The target is a putative toluene tolerance protein from Neptunomonas.

Target sequence: MQRFFLTFLLGMSLAFQPLTAQATWQEASVQVRQTIEDMIVVIDEHRAQEPVDLQSVTQDIETIVDRDVDFGYISKWVMGKYYRQASDVQRNKFAVVFKQTLIRTYAKSLLEFDVDTYDLVKANSVSPVDSKQIVSVNVVSKAGVGYTLVNYMVKSDGHWKLVNVMLNGINLRITFQNQFYEMMQRSRYDVGRVVDSWEAKIDDKQTKS

Starting binder: DDEYAEWYLSMDPDMAKELSEGYIKRKGLDKMSKEEAEEWFKKKIDSGELSPNELKMIKSIAKYYQSIRK

Co-folded model of the target and the binder:
């Protein structure tokens, strides 16, 4: 009776020994790899088109990044010290405009890069907090051009999302914050004008009246 | 030197606070006495095993610990 019960409990414990729900570098790297593979598929499909429809590829990229990138967080820190001045409407509008501008900045480069190989690289040290992981990617094009992306990953609500990237040593969040601050100075510190001006540049690029 | 320490030092204040709280919990510093935790930090800082950025990060976490533990 006791030996059978202990054997049953051990078997149940082993059968229910979960892969820990706690964040690890391996979990973050699986997410980064999935994002890269999904992006390669989308880009390869569009590159195969006769003329590439940049608007269509931008929409497909947006679907992936809406899942895997925390633009709410990133846009907040791009706005930086001016975030609290903004209304919720302005904050949400900027998050959308920032995302769309970022995607269009990289969409053409992604189509032209034509990935050959990539490697995910663990940081030299262990994360002090499991829910925050750095996943570096060394990517090489078929033309032999290489880039290093340092992906800053945070797990929230059971999902790993990108909250910043360093591209060949350039911190993109800081770069865009400097742009936002410069535009704030030029607008006489009017957050609404910066947000609307940022959107207006996108509209001029896409549409003509 | 240490990419996580460099990230911590460049984080926005809210995320750095969250990381500090997570570090304190992960190391069990919230479950020991204040005196034991302060000795733990001293031992870690004095170990000679930390890179310059790691040392700055751990000192900053220790300062945060002091601000919340009275």
């Amino acid at each position: 009776m006791q030996r059978f019960f202990l054997t049953f409990l051990l078997g149940m414990s082993l059968a229910f020994q979960p892969l820990t729900a706690q964040a690890t570098w391996q979990e973050a790297s699986v997410q980064v790899r999935q994002t890269i593979e999904d992006m390669i598929v989308v880009i390869d499909e569009h590159r195969a088109q006769e003329p590439v429809d940049l608007q269509s590829v931008t929409q497909d990229i947006e679907t992936i990044v809406d899942r895997d990138v925390d633009f709410g967080y990133i846009s907040k820190w791009v706005m930086g010290k001016y975030y609290r001045q903004a209304s919720d409407v302005q904050r949400n509008k900027f998050a959308v405009v920032f995302k769309q501008t970022l995607i269009r900045t990289y969409a053409k480069s992604l189509l032209e890069f034509d990935v050959d190989t990539y490697d995910l690289v663990k940081a030299n040290s262990v994360s002090p907090v499991d829910s925050k992981q750095i996943v570096s990617v060394n990517v090489v094009s078929k033309a032999g051009v290489g880039y290093t992306l340092v992906n800053y990953m945070v797990k929230s609500d059971g999902h790993w999302k990108l909250v910043n990237v360093m591209l060949n040593g350039i911190n993109l969040r800081i770069t865009f914050q400097n742009q936002f601050y410069e535009m704030m100075q030029r607008s006489r510190y009017d957050v609404g004008r910066v947000v609307d001006s940022w959107e207006a540049k996108i509209d001029d690029k896409q549409t003509k009246s | 030197d240490d990419e996580y320490a460099e990230w911590y030092l460049s984080m926005d204040p809210d995320m750095a606070k969250e990381l500090s709280e997570g570090y304190i919990k992960r190391k069990g510093l919230d479950k020991m006495s204040k005196e034991e935790a302060e000795e733990w930090f001293k031992k870690k800082i004095d170990s000679g095993e930390l890179s310059p950025n790691e040392l700055k990060m751990i000192k900053s976490i220790a300062k945060y610990y002091q601000s919340i533990r009275k």

All structures and binding effects described here are computed predictions, not laboratory measurements.

## Variant 1: W7F

Can phenylalanine replace the tryptophan in the binder's first helix?

Prediction: W7F decreases predicted affinity. Binder W7 rests against target K132, Q133, I134, Y152 and V154, a patch of strand residues. With the smaller ring, the binder has no reliable modelled placement, suggesting that being aromatic is not enough here. W7 stays.

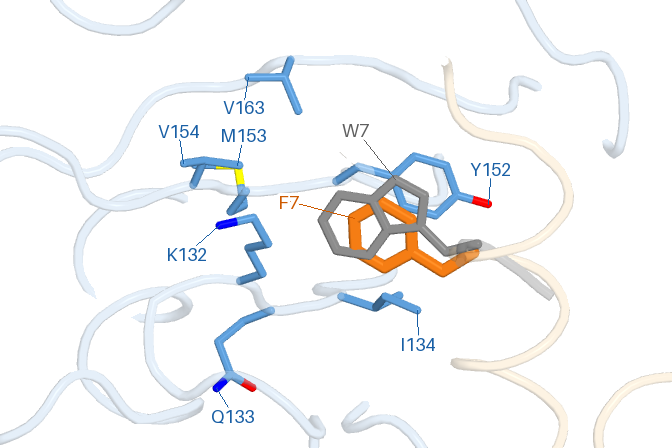
W7F beside target I134, Y152 and V154, with the old side chain gray, the new one orange and target residues blue. These views use one predicted model apiece and draw its polar contacts as dashes; some don't hold up in repeat predictions, and the text doesn't count them.

## Variant 2: D12Y

What happens when a small acid in a binder loop becomes a large aromatic?

Prediction: D12Y is predicted to be damaging. Binder D12 hydrogen-bonds to target Y73 and lies against both Y73 and W77. Tyrosine may crowd those rings, though the variant's placement is too uncertain to tell. The swap is dropped.

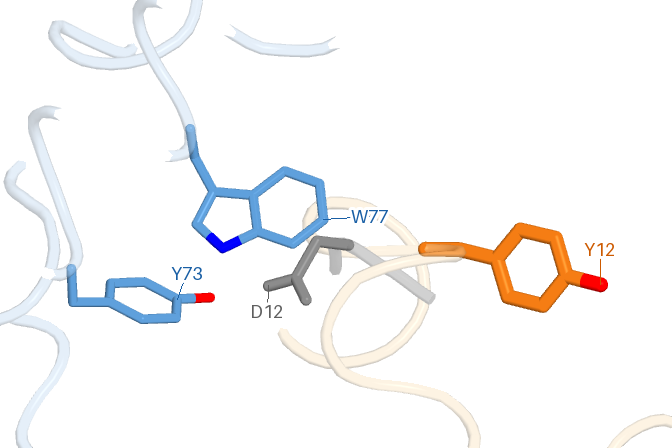
D12Y overlaid on the earlier pose, beside target Y73 and W77.

## Variant 3: D2E

Does a longer acid near the binder's N-terminus matter?

Prediction: D2E leaves predicted affinity about the same. Binder D2 hydrogen-bonds to target S125, which glutamate only grazes, so that bond seems to contribute little. The working design keeps D2.

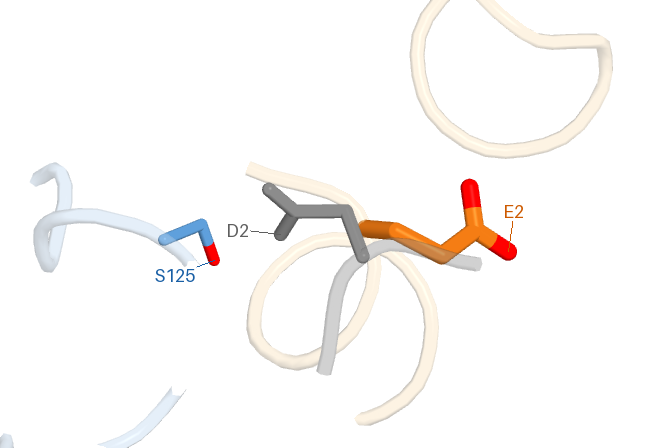
D2E next to target S125.

## Variant 4: D14K

What does reversing a charge in the binder's second helix do?

Prediction: D14K is predicted to be tolerated. The salt bridge to target K76 disappears and lysine finds no lasting partner. The bridge may be worth little, as is common where water competes for charged groups. D14 remains.

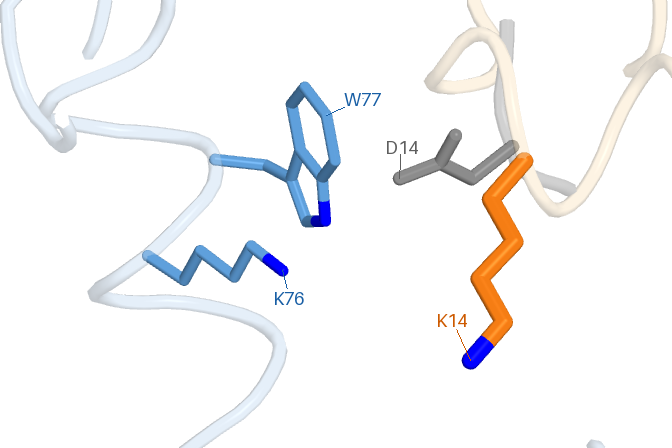
D14K near target K76 and W77.

## Variant 5: W7V

Could a compact, branched hydrophobe serve at binder position 7?

Prediction: W7V brings a large predicted loss. The binder no longer settles convincingly on the target. Valine probably cannot span the surface tryptophan covers, from target K132 to V154, and it also suits helices less well. The swap is discarded.

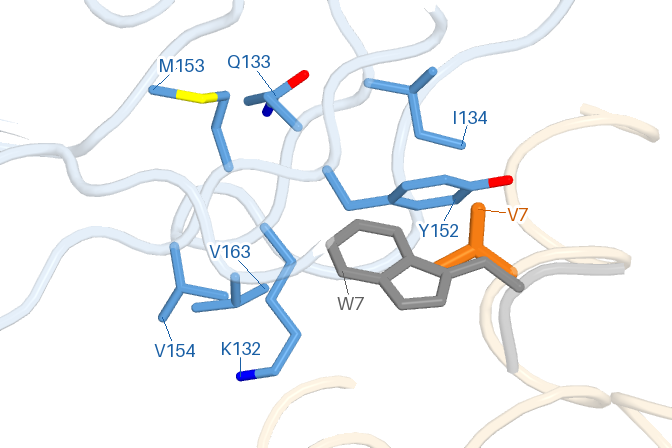
W7V overlaid on the earlier pose, with target K132, I134, Y152 and V154.

## Variant 6: M15E

How does an acid fare in place of the methionine in the binder's second helix?

Prediction: With M15E, the modelled interface improves. Methionine lies against target Y73, K132 and V154, whereas glutamate sits against Y73 and W77 and hydrogen-bonds to both. Their hydroxyl and indole NH offer partners for a carboxylate, which may outweigh the hydrogen bonds lost from binder D2, S10 and D12. M15E joins the working design.

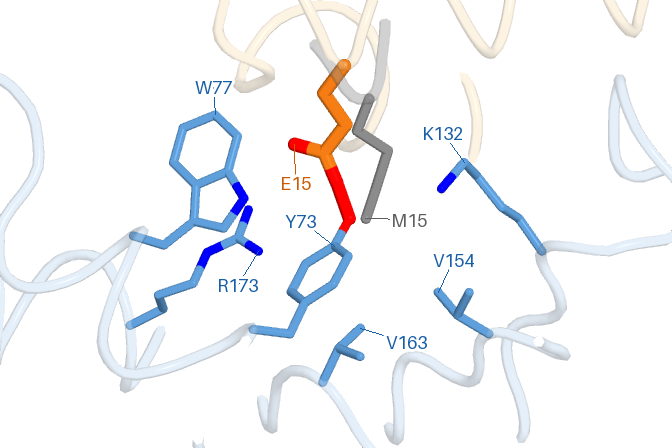
M15E among target Y73, W77, K132 and V154.

## Variant 7: Y23W

What does a larger ring do farther along the binder's second helix?

Prediction: Predicted affinity decreases with Y23W. Both rings lean on target P128, so the extra bulk reaches no new partner, but the contacts do not explain the loss. Y23 is retained.

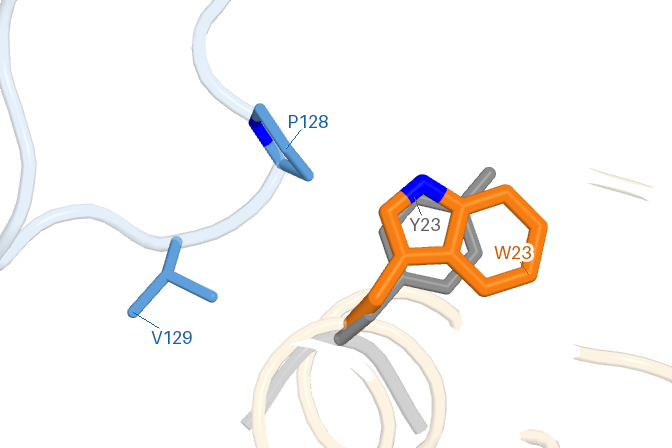
Y23W beside target P128 and V129.

## Variant 8: W7L

Can helix-friendly leucine take over binder position 7?

Prediction: W7L makes the modelled interface deteriorate sharply. Tryptophan covers target K132, I134, Y152 and V154, while the leucine variant cannot be placed with confidence. Since leucine suits helices, the missing broad ring is the likelier cause. W7 stays.

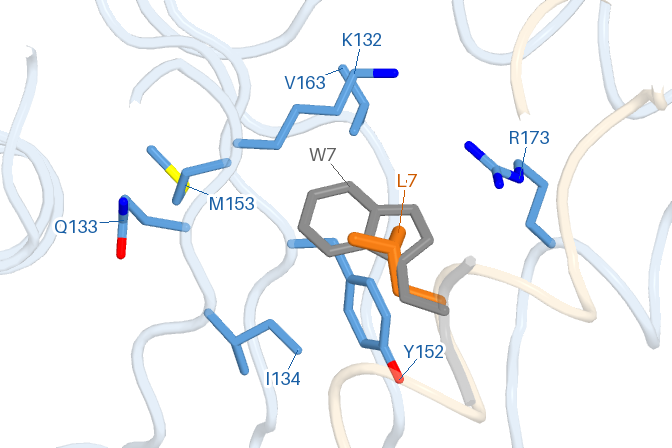
W7L with target K132, I134, Y152 and V163.

## Variant 9: E3G

What if position 3, in the binder's first helix, loses its side chain?

Prediction: E3G is predicted to be roughly neutral. In the working design, E3 only brushes target A123, N124, S125 and I134, so there is probably little to lose. Glycine skims target I134 and Y152. Elsewhere, binder W7 gains target V163, while binder Y4 and D12 lose target A123 and W77, respectively. The swap is not kept.

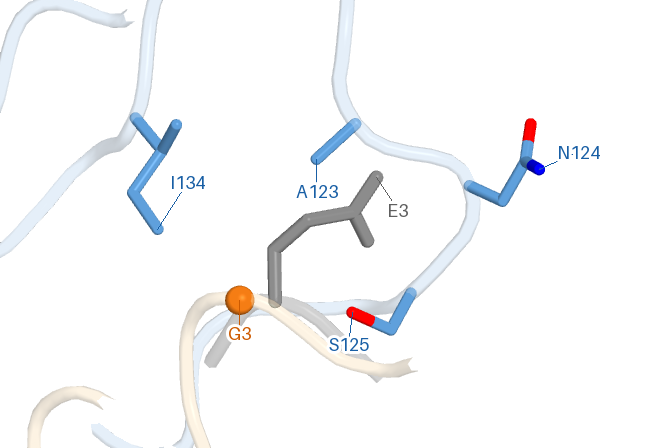
E3G near target A123, N124, S125 and I134.

## Variant 10: R26P

How does the binder's second helix respond to proline?

Prediction: R26P causes a steep drop in predicted affinity. Arginine hydrogen-bonds to the backbone of target S127 and P128 and forms a salt bridge with D130, while proline holds no steady contact. The binder shifts, its E3 engaging target N124 as its D12, E15 and L19 lose interactions with target W77 or P128. Proline lacks a backbone NH and may distort the helix. R26 stays in the working design.

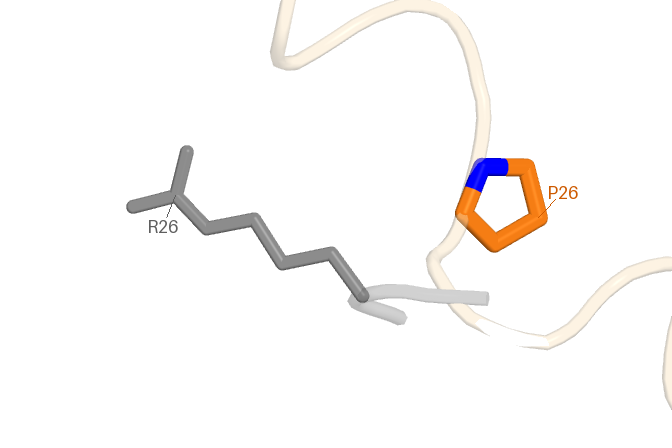
R26P with the old binder overlaid on the new pose and no target residue near enough to draw.

## Variant 11: E3Y

What does an aromatic side chain do at binder position 3?

Prediction: E3Y gives a predicted gain. Where glutamate hardly reaches the target, tyrosine settles against target I134, V150 and M166, and covering these hydrophobic residues plausibly drives the gain. Binder D1 also picks up hydrogen bonds to the backbone of target N124 and S125, although binder E15 loses target W77 and binder Y4 loses target A123. E3Y is carried forward alongside M15E.

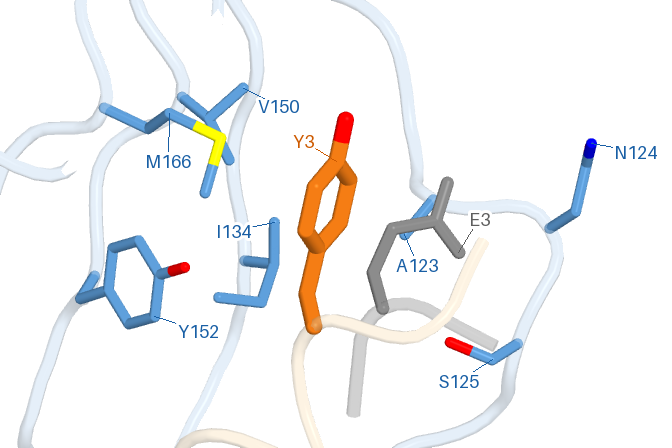
E3Y with target A123, I134, V150 and M166.

## Variant 12: R26A

What follows from trimming binder R26 to alanine?

Prediction: Predicted affinity is essentially unchanged by R26A. Alanine gives up the hydrogen bond to the target S127 backbone and the salt bridge to D130 without replacing them. This suggests that proline's damage comes from its effect on the backbone more than from removing arginine. The swap is not adopted.

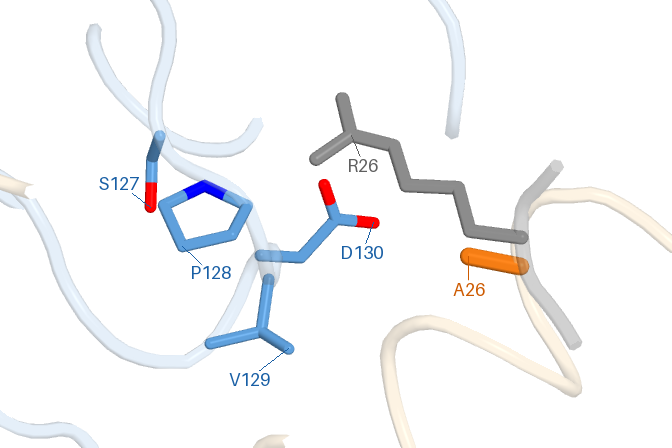
R26A beside target S127, P128, V129 and D130.

## Variant 13: Y4F

Does the hydroxyl of Y4, in the binder's first helix, matter?

Prediction: Y4F results in a predicted loss. Phenylalanine keeps the contacts with target S125 through P128, Q133 and I134, and adds K132, but cannot hydrogen-bond to the I134 backbone. With the packing preserved, that bond is the likely difference. Y4 stays.

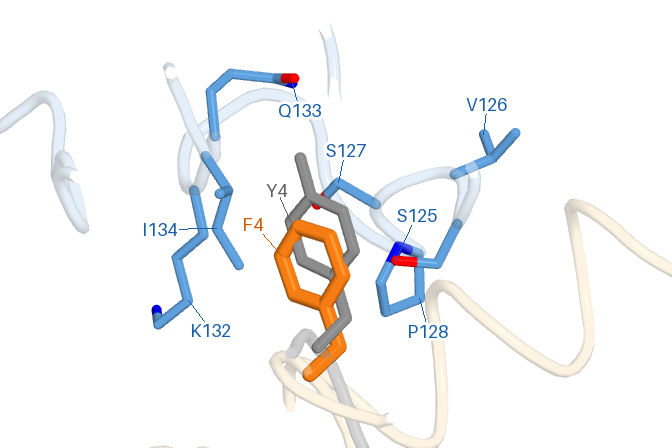
Y4F against target S125 through P128, Q133 and I134.

## Variant 14: W7L

With tyrosine now at binder position 3, how does leucine fare at position 7?

Prediction: W7L is again predicted to be severely damaging. Here tryptophan hydrogen-bonds to target Y73 and contacts K132, I134, Y152, V154 and V163. Leucine leaves the binder without a dependable placement, so binder Y3 apparently cannot compensate. W7 is kept.

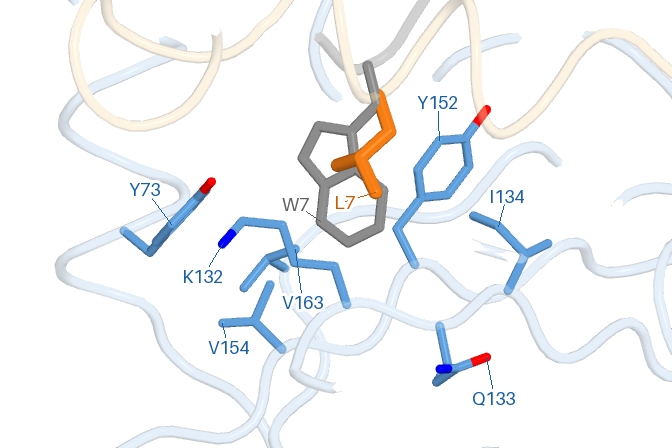
W7L among target Y73, I134, Y152, V154 and V163.

## Variant 15: E54K

Does a charge reversal in the binder's fourth helix register at the interface?

Prediction: The modelled interface deteriorates with E54K. Glutamate only grazes target S125, and lysine has no stable contact. However, binder D1 loses its hold on target N124 and S125, so the effect may be indirect. E54 remains.

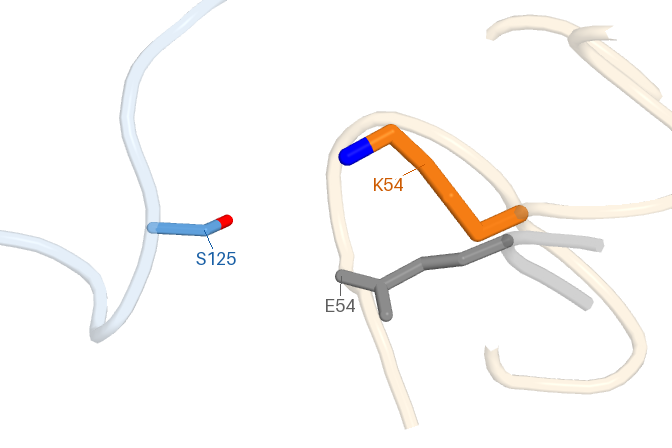
E54K near target S125.

## Variant 16: R26M

How does a long, uncharged side chain do at binder position 26?

Prediction: R26M is predicted to be advantageous. Methionine trades arginine's polar links to target S127 and D130 for contact with P128. Nonpolar packing on that ring, which alanine does not provide, may explain the gain. Elsewhere, binder E6 gains a hydrogen bond to target Y152 and a salt bridge to R173, binder Y3 reaches target A123, and binder L19 loses target V129. R26M enters the working design.

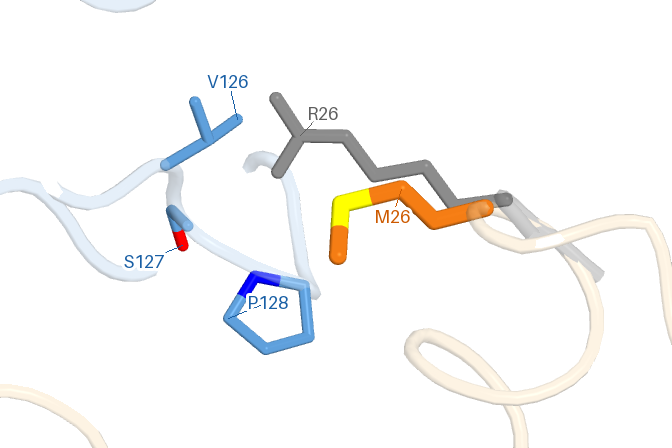
R26M with the old binder overlaid on the new pose, beside target V126, S127 and P128.

## Variant 17: Y3H

Can histidine stand in for tyrosine at binder position 3?

Prediction: Y3H lowers predicted affinity. Histidine still meets target I134, V150 and M166 but not A123, and its smaller, more polar ring probably suits this patch less well. Binder D1 also loses its bonds to the target backbone and binder Y4 loses target S125, though binder E18 and L19 gain target V129. Y3 stays.

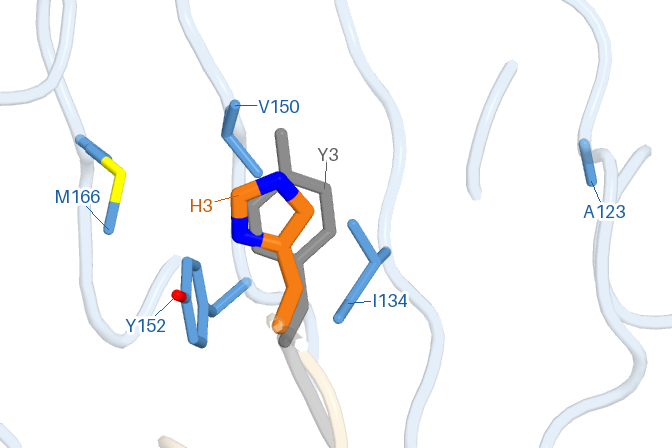
Y3H with target A123, I134, V150 and M166.

## What this target wants

The best design overall is E3Y/M15E/R26M, with a large predicted gain over the start and a confidently modelled interface.

Final binder: DDYYAEWYLSMDPDEAKELSEGYIKMKGLDKMSKEEAEEWFKKKIDSGELSPNELKMIKSIAKYYQSIRK

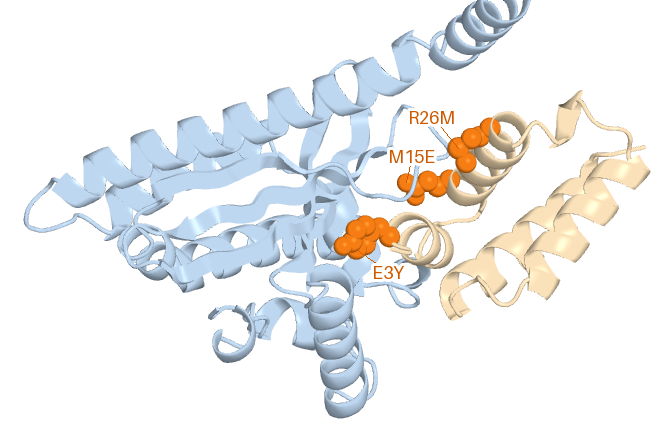
The final complex, with the target pale blue, the binder pale orange and the E3Y/M15E/R26M side chains as orange spheres.

The predictions favor three aromatics on the binder's first helix. Y3 covers target I134, V150 and M166. Y4 lies along the target's S125 to P128 loop and hydrogen-bonds to the I134 backbone. W7 spans the target strands around Y152 and V154, and no replacement tried matches it.

On the binder's second helix, they favor glutamate at 15, which in the final model hydrogen-bonds to target Y73 and forms a salt bridge with K132, and methionine at 26, which joins binder L19 and Y23 around target P128.

In the binder, the predictions argue against shrinking W7, removing Y4's hydroxyl, and placing histidine at 3, tyrosine at 12, tryptophan at 23, proline at 26 or lysine at 54. By contrast, the polar contacts of binder D2, D14 and R26 can each be given up at little predicted cost.